The target is a DUF5615 family PIN-like protein from a Flavobacteriales bacterium.

Target sequence: MKFLVDVCLSREVAGAVAAAQGNCLHWLAIGPDNARDSEIMAWCTTNDHVLITADQDFGSILKYTGAKGPSVILLRTPDHAPATVVPLVLDVIERFAKELKDGCLIAVDERAARLRRLPIE

Starting nanobody, numbered sequentially along the chain: QVQLQESGGGLVQAGGSLRLSCAGSGRTSSIQVMAWFRQAPGKEREFVSSILRDDGTTVYRDSVKGRFTIARDNAANAVYLQMNSLKPEDTAVYYCAAWDAVEQTRYWGQGTQVTVSS

A model of the two together, with the target as the first chain:
């Protein structure tokens, strides 16, 4: 399973996911820093990547478009430091690997992970 | 631990074509993305195009779509940029870049000058 880390999260998050999962890129490796959210999502869908982001707009886009992908791990933590984010992301990937392959939105914070299967109705 | 060397820059009239090459050497096993950036005088370095080494998937800056084509040669650790329909706005130093996916960091070449005259 392949992962893409959005620009709102650090390259260190991408490195930690790559070390654990074997395949993770940061968006800045592959695209411009001013890419639209729709372009990043389209790239993830076409190239079978799960998107990891803290940008709430991706959840809204999935809801409004009724899209079946990409799967999104959405961080709802108060800060986006790797020490906060990495344990949560890795836990979600381990617990929800099948759902992430099938298409879902997972919103995660320190207390819970909340899963919505795509498309969101 | 990765060294990149660009070539193929020069002076060309508007509407013309150039082909840039970038040869990579050193420890390339962790390199997953090759890319071109450019920097015009007084401006920040900007993304032009990228290519994934494993499946050849490409991304282009909007202003170069349809005019520029990135290509790879994994056996030679090389990447190319075919630039057609060149405009004066394309004048810049073009840099090759390689992304190490293990370290999540980028290596840069020394750059090659492209000048498009009207």
């Amino acid at each position: 399973m392949k992962f893409l880390v959005d620009v709102c999260l650090s390259r260190e998050v991408a490195g930690a996911v790559a070390a654990a999962q074997g395949n993770c890129l940061h968006w800045l490796a592959i695209g411009p820093d001013n890419a639209r959210d729709s372009e990043i999502m389209a790239w993830c869908t076409t190239n079978d990547h799960v998107l990891i982001t803290a940008d709430q707009d991706f959840g809204s886009i999935l809801k409004y478009t009724g899209a079946k992908g990409p799967s999104v791990i959405l961080l709802r933590t108060p800060d986006h430091a790797p020490a906060t984010v990495v344990p949560l992301v890795l836990d979600v990937i381990e617990r929800f690997a099948k759902e992430l392959k099938d298409g879902c939105l997972i919103a995660v914070d320190e207390r819970a992970a909340r899963l919505r299967r795509l498309p969101i109705e | 631990q990765v060294q990149l060397q660009e070539s193929g820059g020069g002076l060309v009239q508007a509407g013309g074509s150039l082909r840039l090459s970038c040869a990579g050497s050193g420890r390339t096993s962790s390199i997953q993305v090759m890319a071109w950036f450019r920097q015009a005088p007084g401006k920040e370095r900007e993304f032009v195009s990228s290519i994934l080494r494993d499946d050849g998937t490409t991304v282009y800056r909007d202003s170069v779509k349809g005019r520029f084509t990135i290509a790879r040669d994994n056996a030679a650790n090389a990447v190319y940029l075919q630039m057609n329909s060149l405009k004066p706005e394309d004048t810049a130093v073009y840099y090759c870049a390689a992304w190490d996916a293990v370290e999540q960091t980028r290596y840069w070449g020394q750059g090659t000058q492209v000048t498009v005259s009207s």

All structures here were predicted, and every binding outcome was scored from their interfaces rather than measured.

## Variant 1: R106G

The starting nanobody served as the first reference. R106G removed the side chain of Arg106 in CDR3, which had formed a hydrogen bond to the backbone of target Leu28. Predicted affinity fell sharply, and the change was discarded.

The variant could not be placed reliably on the target, so its contacts were unknown. Loss of the hydrogen bond was a plausible cause, as was the extra flexibility that glycine gives a loop.

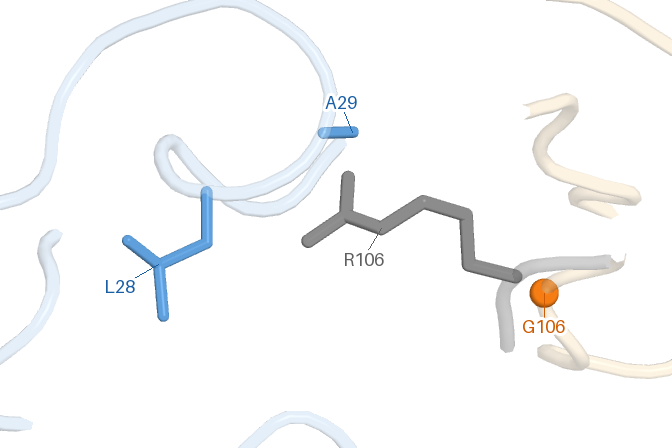
R106G laid onto the reference pose near target Leu28 and Ala29, with the old side chain in gray, the new residue in orange and the target residues in blue. Dashes in these pictures mark polar contacts in a single prediction; a bond that most other predictions lack is treated as absent in the text.

## Variant 2: T105Y

T105Y placed an aromatic ring in CDR3, where Thr105 had only grazed target Arg11. The variant was superior by the score and became the reference.

Tyr105 made no consistent contact with the target, although binder Leu52 now packed against target Leu25. Any benefit was probably indirect, perhaps arising from the shape of the loop.

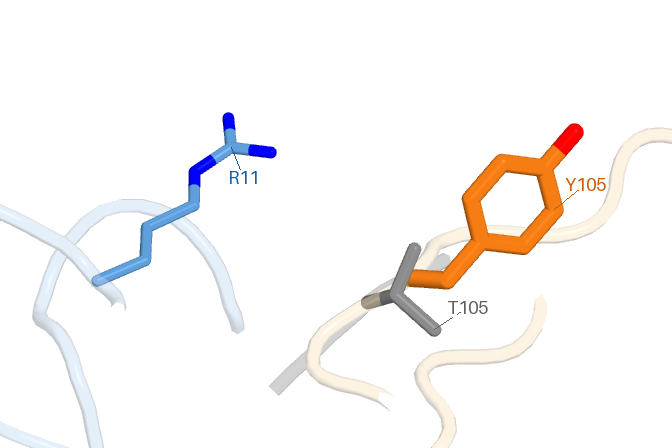
T105Y beside target Arg11.

## Variant 3: L52Y

In CDR2, Leu52 lay against Leu25 on a strand of the target. The change L52Y was predicted to destabilize the complex greatly, and the reference kept its leucine.

Tyr52 reached target Leu25, Trp43, Asn47 and His49, while binder Thr57 lost its packing against Trp43. The ring may have unsettled its neighbors in this version of CDR2. A wider set of contacts was evidently no guarantee of a better score.

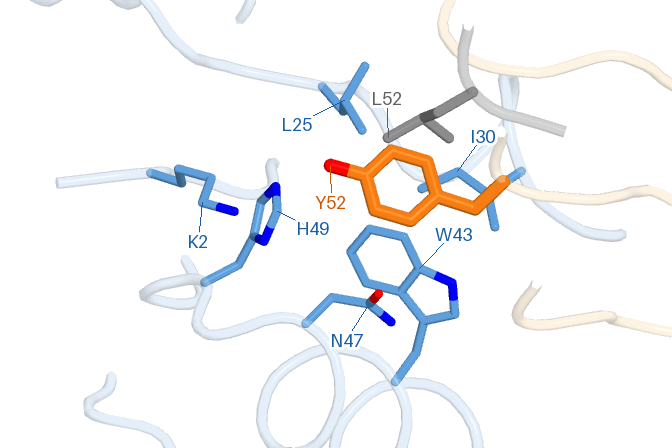
L52Y among target Lys2, Leu25, Ile30, Trp43, Asn47 and His49.

## Variant 4: R106Y

R106Y replaced the CDR3 arginine, which bonded to the backbone of target Leu28 but also lay near the like charge of target Arg11. Predicted affinity was lower, so Arg106 stayed.

Tyr106 formed hydrogen bonds to the backbone of target Leu28 and Ala29 and rested against Ala29. Binder Trp99 gained contact with target His26, and binder Gln104 with target Cys24, while binder Leu52 left target Leu25. These mostly favorable shifts did not readily explain the decline.

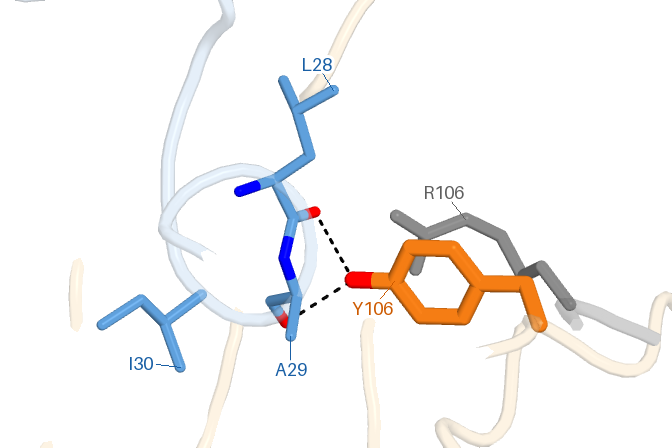
R106Y with target Leu28, Ala29 and Ile30.

## Variant 5: D55S/E103D

D55S/E103D altered two acidic residues. Asp55 in CDR2 had formed a salt bridge with target Lys2, whereas Glu103 in CDR3 had no regular partner on the target. Predicted affinity rose, and both changes joined T105Y in the reference.

Ser55 only brushed target Asn47, and Asp103 remained out of contact. Binder Trp99 gained packing against target His26, and binder Gln104 a hydrogen bond to the backbone of target Cys24. Binder Val33, Leu52 and Thr57 lost packing against target Ile30, Leu25 and Trp43, respectively. The binder seemed to have settled differently, but neither change could be credited alone.

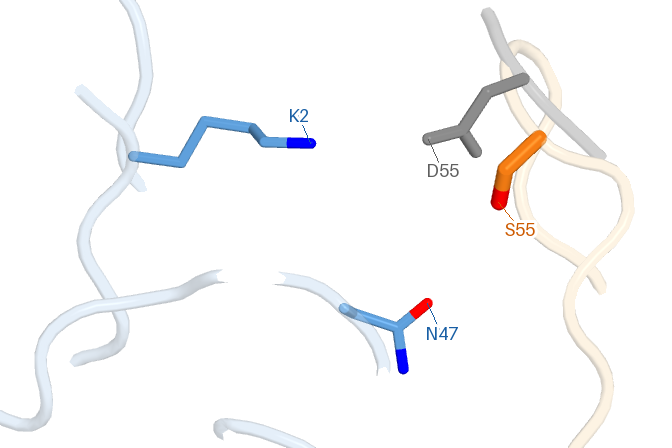
D55S near target Lys2 and Asn47.

## Variant 6: T57Y/Q104F

T57Y/Q104F exchanged two polar side chains for aromatic ones. Thr57 in CDR2 had packed against and hydrogen-bonded to target Asn47. Gln104 in CDR3 had lain against target Ala14 and Gly15 and bonded to the backbone of Cys24. By the score, the pair was far inferior, and it was dropped.

Tyr57 packed against target Trp43, Thr46 and Asn47, and Phe104 against target Ala14, Gly15 and Ala18, but the hydrogen bonds were gone. Binder Trp99 also lost its packing against target Arg11 and His26. Trading polar bonds for bulk was probably costly, although either change could have been responsible.

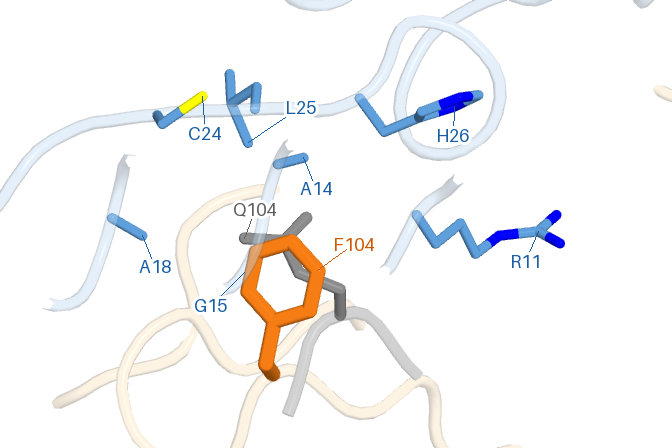
Q104F with target Arg11, Ala14, Gly15, Ala18 and Cys24 to His26.

## Variant 7: A101S/Y105T

Within CDR3, A101S/Y105T added a hydroxyl at one position and restored the original threonine at another. Ala101 had lightly touched target Ala18, Cys24 and Leu25, and Tyr105 had skimmed target Arg11. Together the changes were predicted to be very harmful, and neither was kept.

Ser101 made the same faint contacts, and Thr105 had no lasting ones, so the interface offered little explanation. Variant 2 suggested that losing the tyrosine contributed, but a cost from the serine could not be excluded.

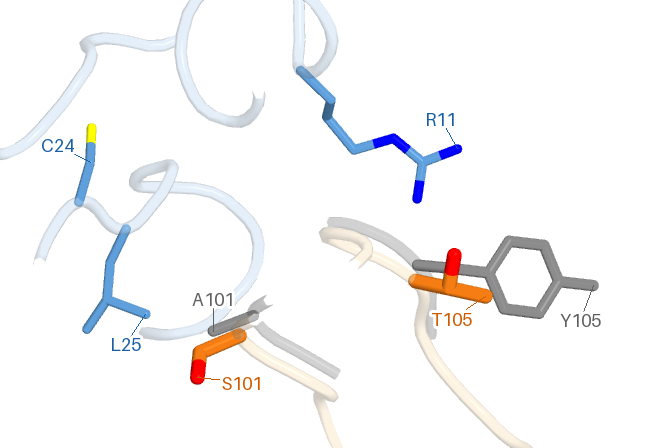
A101S/Y105T with target Arg11, Cys24 and Leu25.

## Variant 8: Q104N

Q104N shortened the CDR3 glutamine by one methylene group. Gln104 had spanned the gap from Ala14 and Gly15 on a target helix to the backbone of Cys24 on a strand. Predicted affinity fell steeply, and the glutamine was retained.

Asn104 still touched target Gly15 but bonded to the backbone of Arg11 instead of Cys24. Gains elsewhere, including a bond from binder Ser55 to target Asn47, did not compensate. The position appeared to need an amide with enough reach to meet the strand.

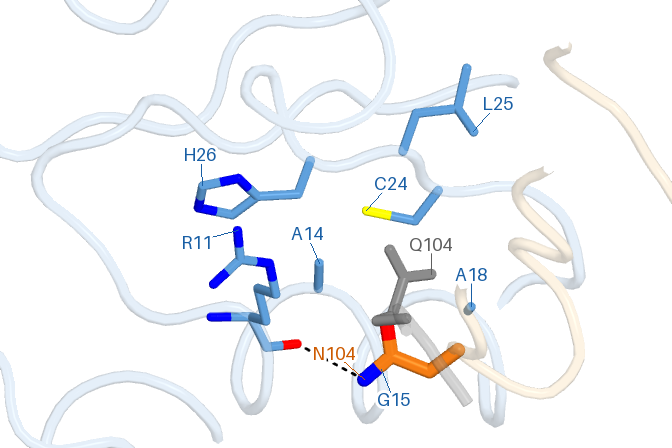
Q104N with target Arg11, Ala14, Gly15, Ala18 and Cys24 to His26.

## Variant 9: R106V

R106V put a short, branched side chain in place of the arginine that bonded to the backbone of target Leu28. This was predicted to destabilize the complex severely and was not adopted.

Val106 made only glancing contact with target Arg11, and its side chain could not form a hydrogen bond. Glycine and valine had both cost more than tyrosine, which preserved the bond to Leu28. That pattern suggested that the bond supplied part of arginine's value.

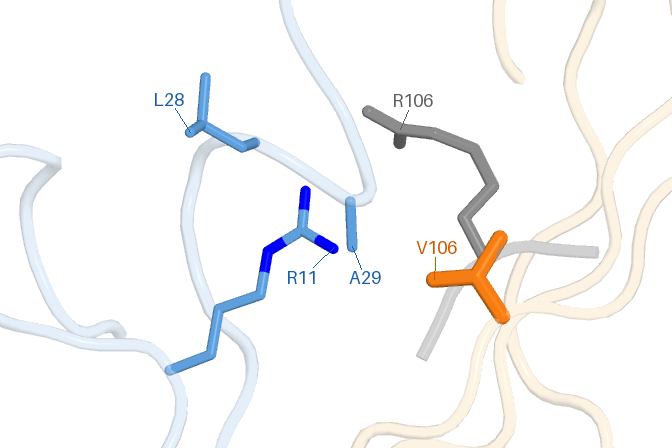
R106V near target Arg11, Leu28 and Ala29.

## Variant 10: D103T

D103T removed the charge of Asp103, a CDR3 residue without a stable target contact. The change was predicted to be harmless but offered no clear gain, so the reference stood.

Thr103 likewise stayed clear of the target. Binder Leu52 and Ser55 gained contacts with target Asn47, and binder Ala101 formed a backbone hydrogen bond with target Cys24. Position 103 probably tolerated the exchange because it lay outside the contact surface.

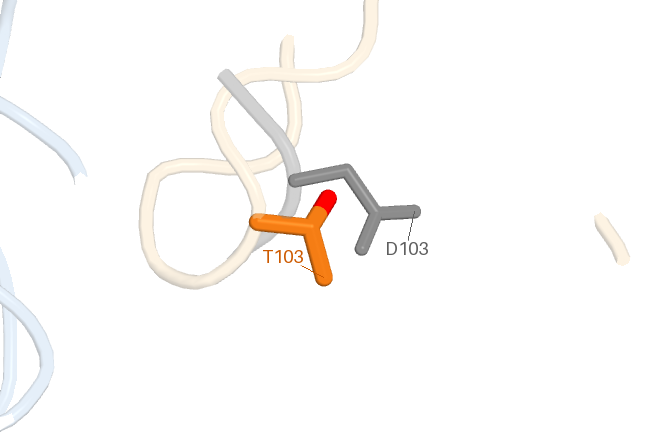
D103T, with no target residue near enough to be drawn.

## Variant 11: Q32T

In CDR1, Q32T replaced a glutamine that made marginal contact with target Leu25. Predicted affinity was much lower, and Gln32 remained.

Thr32 touched the same residue just as lightly, leaving the loss unexplained by contacts. A side chain that branches close to the backbone might have altered the loop beside binder Val33, an interface residue.

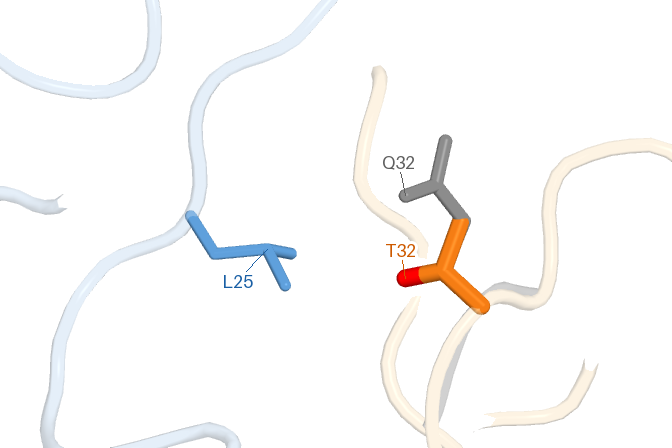
Q32T beside target Leu25.

## Variant 12: L52W

L52W introduced the largest aromatic side chain into CDR2, where Leu52 now rested against target Trp43. The variant proved far inferior by the score and was set aside.

No dependable bound arrangement emerged. The fused rings may have been too large for the site, but there were no reliable contacts against which to check this idea.

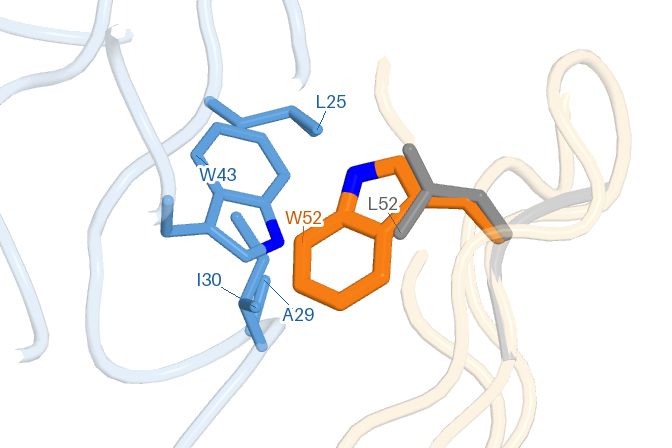
L52W laid onto the reference pose, with target Leu25, Ala29, Ile30 and Trp43.

## Variant 13: L52Y

L52Y was tried again, this time in a reference that carried D55S/E103D and in which Leu52 packed against target Trp43. The change was predicted to stabilize the complex, and the variant became the reference.

Tyr52 met target Leu25, Trp43, Asn47 and His49, as in variant 3, but its surroundings responded differently. Binder Asp54 gained a salt bridge with target Lys2, binder Ser55 bonded to target Asn47, and binder Val33 regained target Ile30. Binder Thr57 lost its packing against Asn47 while keeping the hydrogen bond. The nearby Ser55 may have helped the loop accommodate tyrosine, although its effect was not separated from that of Asp103. The same change thus had opposite outcomes in two backgrounds.

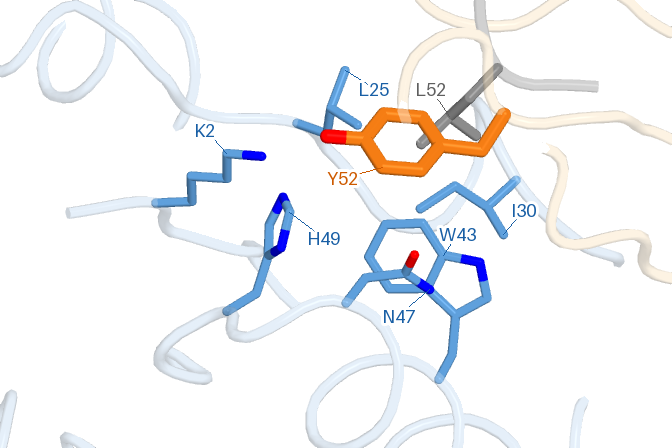
L52Y surrounded by target Lys2, Leu25, Ile30, Trp43, Asn47 and His49.

## Variant 14: Y52I/T57S

Y52I/T57S made two CDR2 side chains smaller. Tyr52 had covered target Leu25, Trp43, Asn47 and His49, and Thr57 had bonded to Asn47. Predicted affinity fell, and the reference was unchanged.

Ser57 preserved the hydrogen bond, while Ile52 packed against target Ile30 and Trp43. The links from binder Asp54 to target Lys2 and from binder Ser55 to target Asn47 disappeared. Loss of the ring seemed the likelier cause, though the paired changes left this unproven.

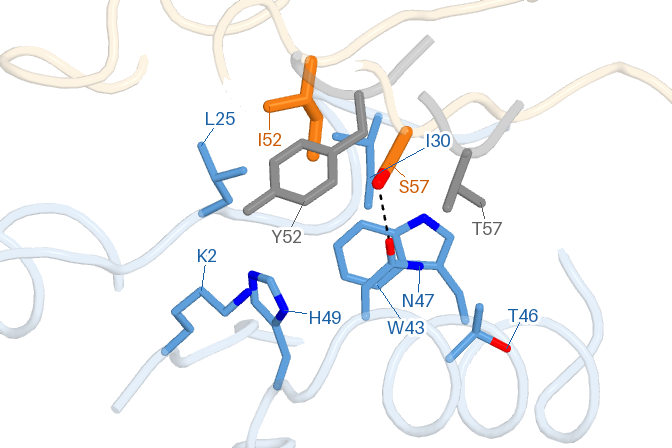
Y52I/T57S with target Lys2, Leu25, Ile30, Trp43, Thr46, Asn47 and His49.

## Variant 15: Y52S

Y52S kept a hydroxyl but removed the ring that lay against target Leu25, Trp43, Asn47 and His49. It was predicted to be strongly harmful and was rejected.

Ser52 formed a hydrogen bond to target Asn47 but supplied none of the former packing. Binder Val33 also lost target Leu25 and Ala29, and binder Trp99 lost target His26. A small polar residue apparently could not fill this broad patch.

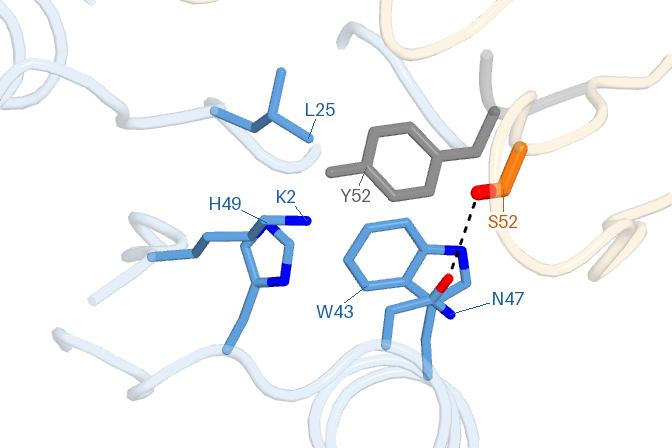
Y52S among target Lys2, Leu25, Trp43, Asn47 and His49.

## Variant 16: Y52F

Y52F removed only the hydroxyl from Tyr52, leaving the ring that contacted target Leu25, Trp43, Asn47 and His49. The variant had far lower predicted affinity, so tyrosine was kept.

Phe52 packed against the same residues. Elsewhere, binder Val33 lost target Leu25, binder Gln104 lost a backbone hydrogen bond to target Arg11, and binder Arg106 came near the like charge of Arg11. The hydroxyl may have helped to orient the binder, although no hydrogen bond from it was identified.

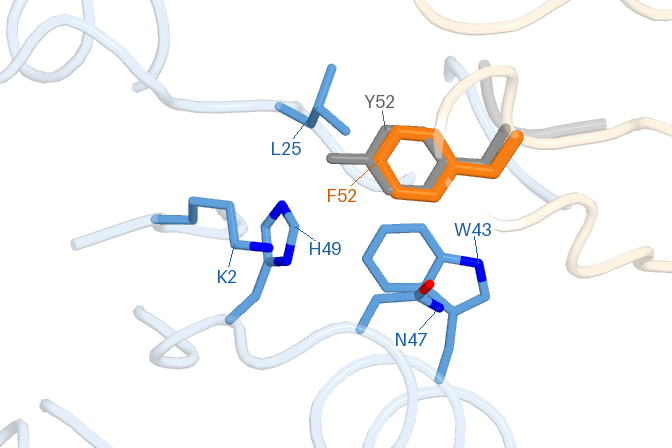
Y52F with target Lys2, Leu25, Trp43, Asn47 and His49.

## Variant 17: D54I

D54I substituted a hydrophobic residue for Asp54, the CDR2 partner in the salt bridge with target Lys2. Predicted affinity was essentially unchanged, and the reference retained its aspartate.

Ile54 had no persistent target contact. The bridge probably contributed little overall, as often happens when charged groups can interact with water instead.

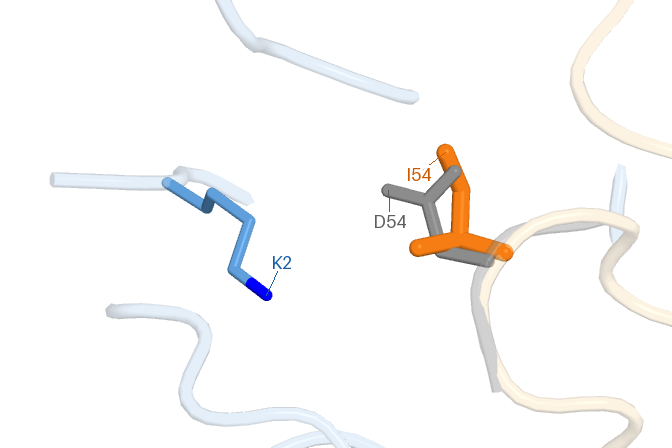
D54I beside target Lys2.

## The resulting design and the target's preferences

The best design was variant 13, which carried L52Y/D55S/E103D/T105Y. It was far superior to the starting nanobody by the score, and its interface was predicted with confidence.

Final sequence: QVQLQESGGGLVQAGGSLRLSCAGSGRTSSIQVMAWFRQAPGKEREFVSSIYRDSGTTVYRDSVKGRFTIARDNAANAVYLQMNSLKPEDTAVYYCAAWDAVDQYRYWGQGTQVTVSS

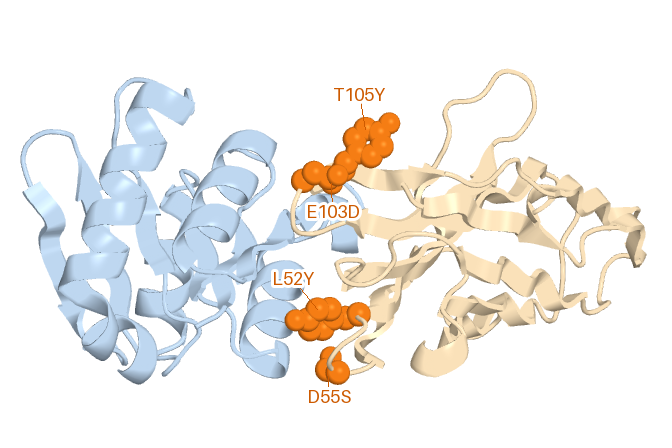
The whole final complex, with the target in pale blue, the binder in pale orange and the side chains that differ from the start as orange spheres.

In the modelled complex, binder Val33, Phe47, Ser50 and Trp99 covered much of the target segment from Leu25 to Pro32. They were never varied, so their importance was inferred from contacts alone.

In CDR2, the predictions favored tyrosine at position 52, with both ring and hydroxyl, against target Leu25, Trp43, Asn47 and His49, but only once D55S/E103D was present. Beside it, the small polar Ser55 and Thr57 bonded to target Asn47. In CDR3, they favored long polar side chains that reached the target backbone, Gln104 to Cys24 and Arg106 to Leu28. Binder Gln32 and Tyr105 were preferred to threonine despite little direct contact, whereas positions 54 and 103 each tolerated an uncharged replacement.

The predictions argued against shortening binder residues 104 or 106, putting serine, phenylalanine or tryptophan at 52, or replacing the hydrogen bonds at 57 and 104 together with aromatic packing.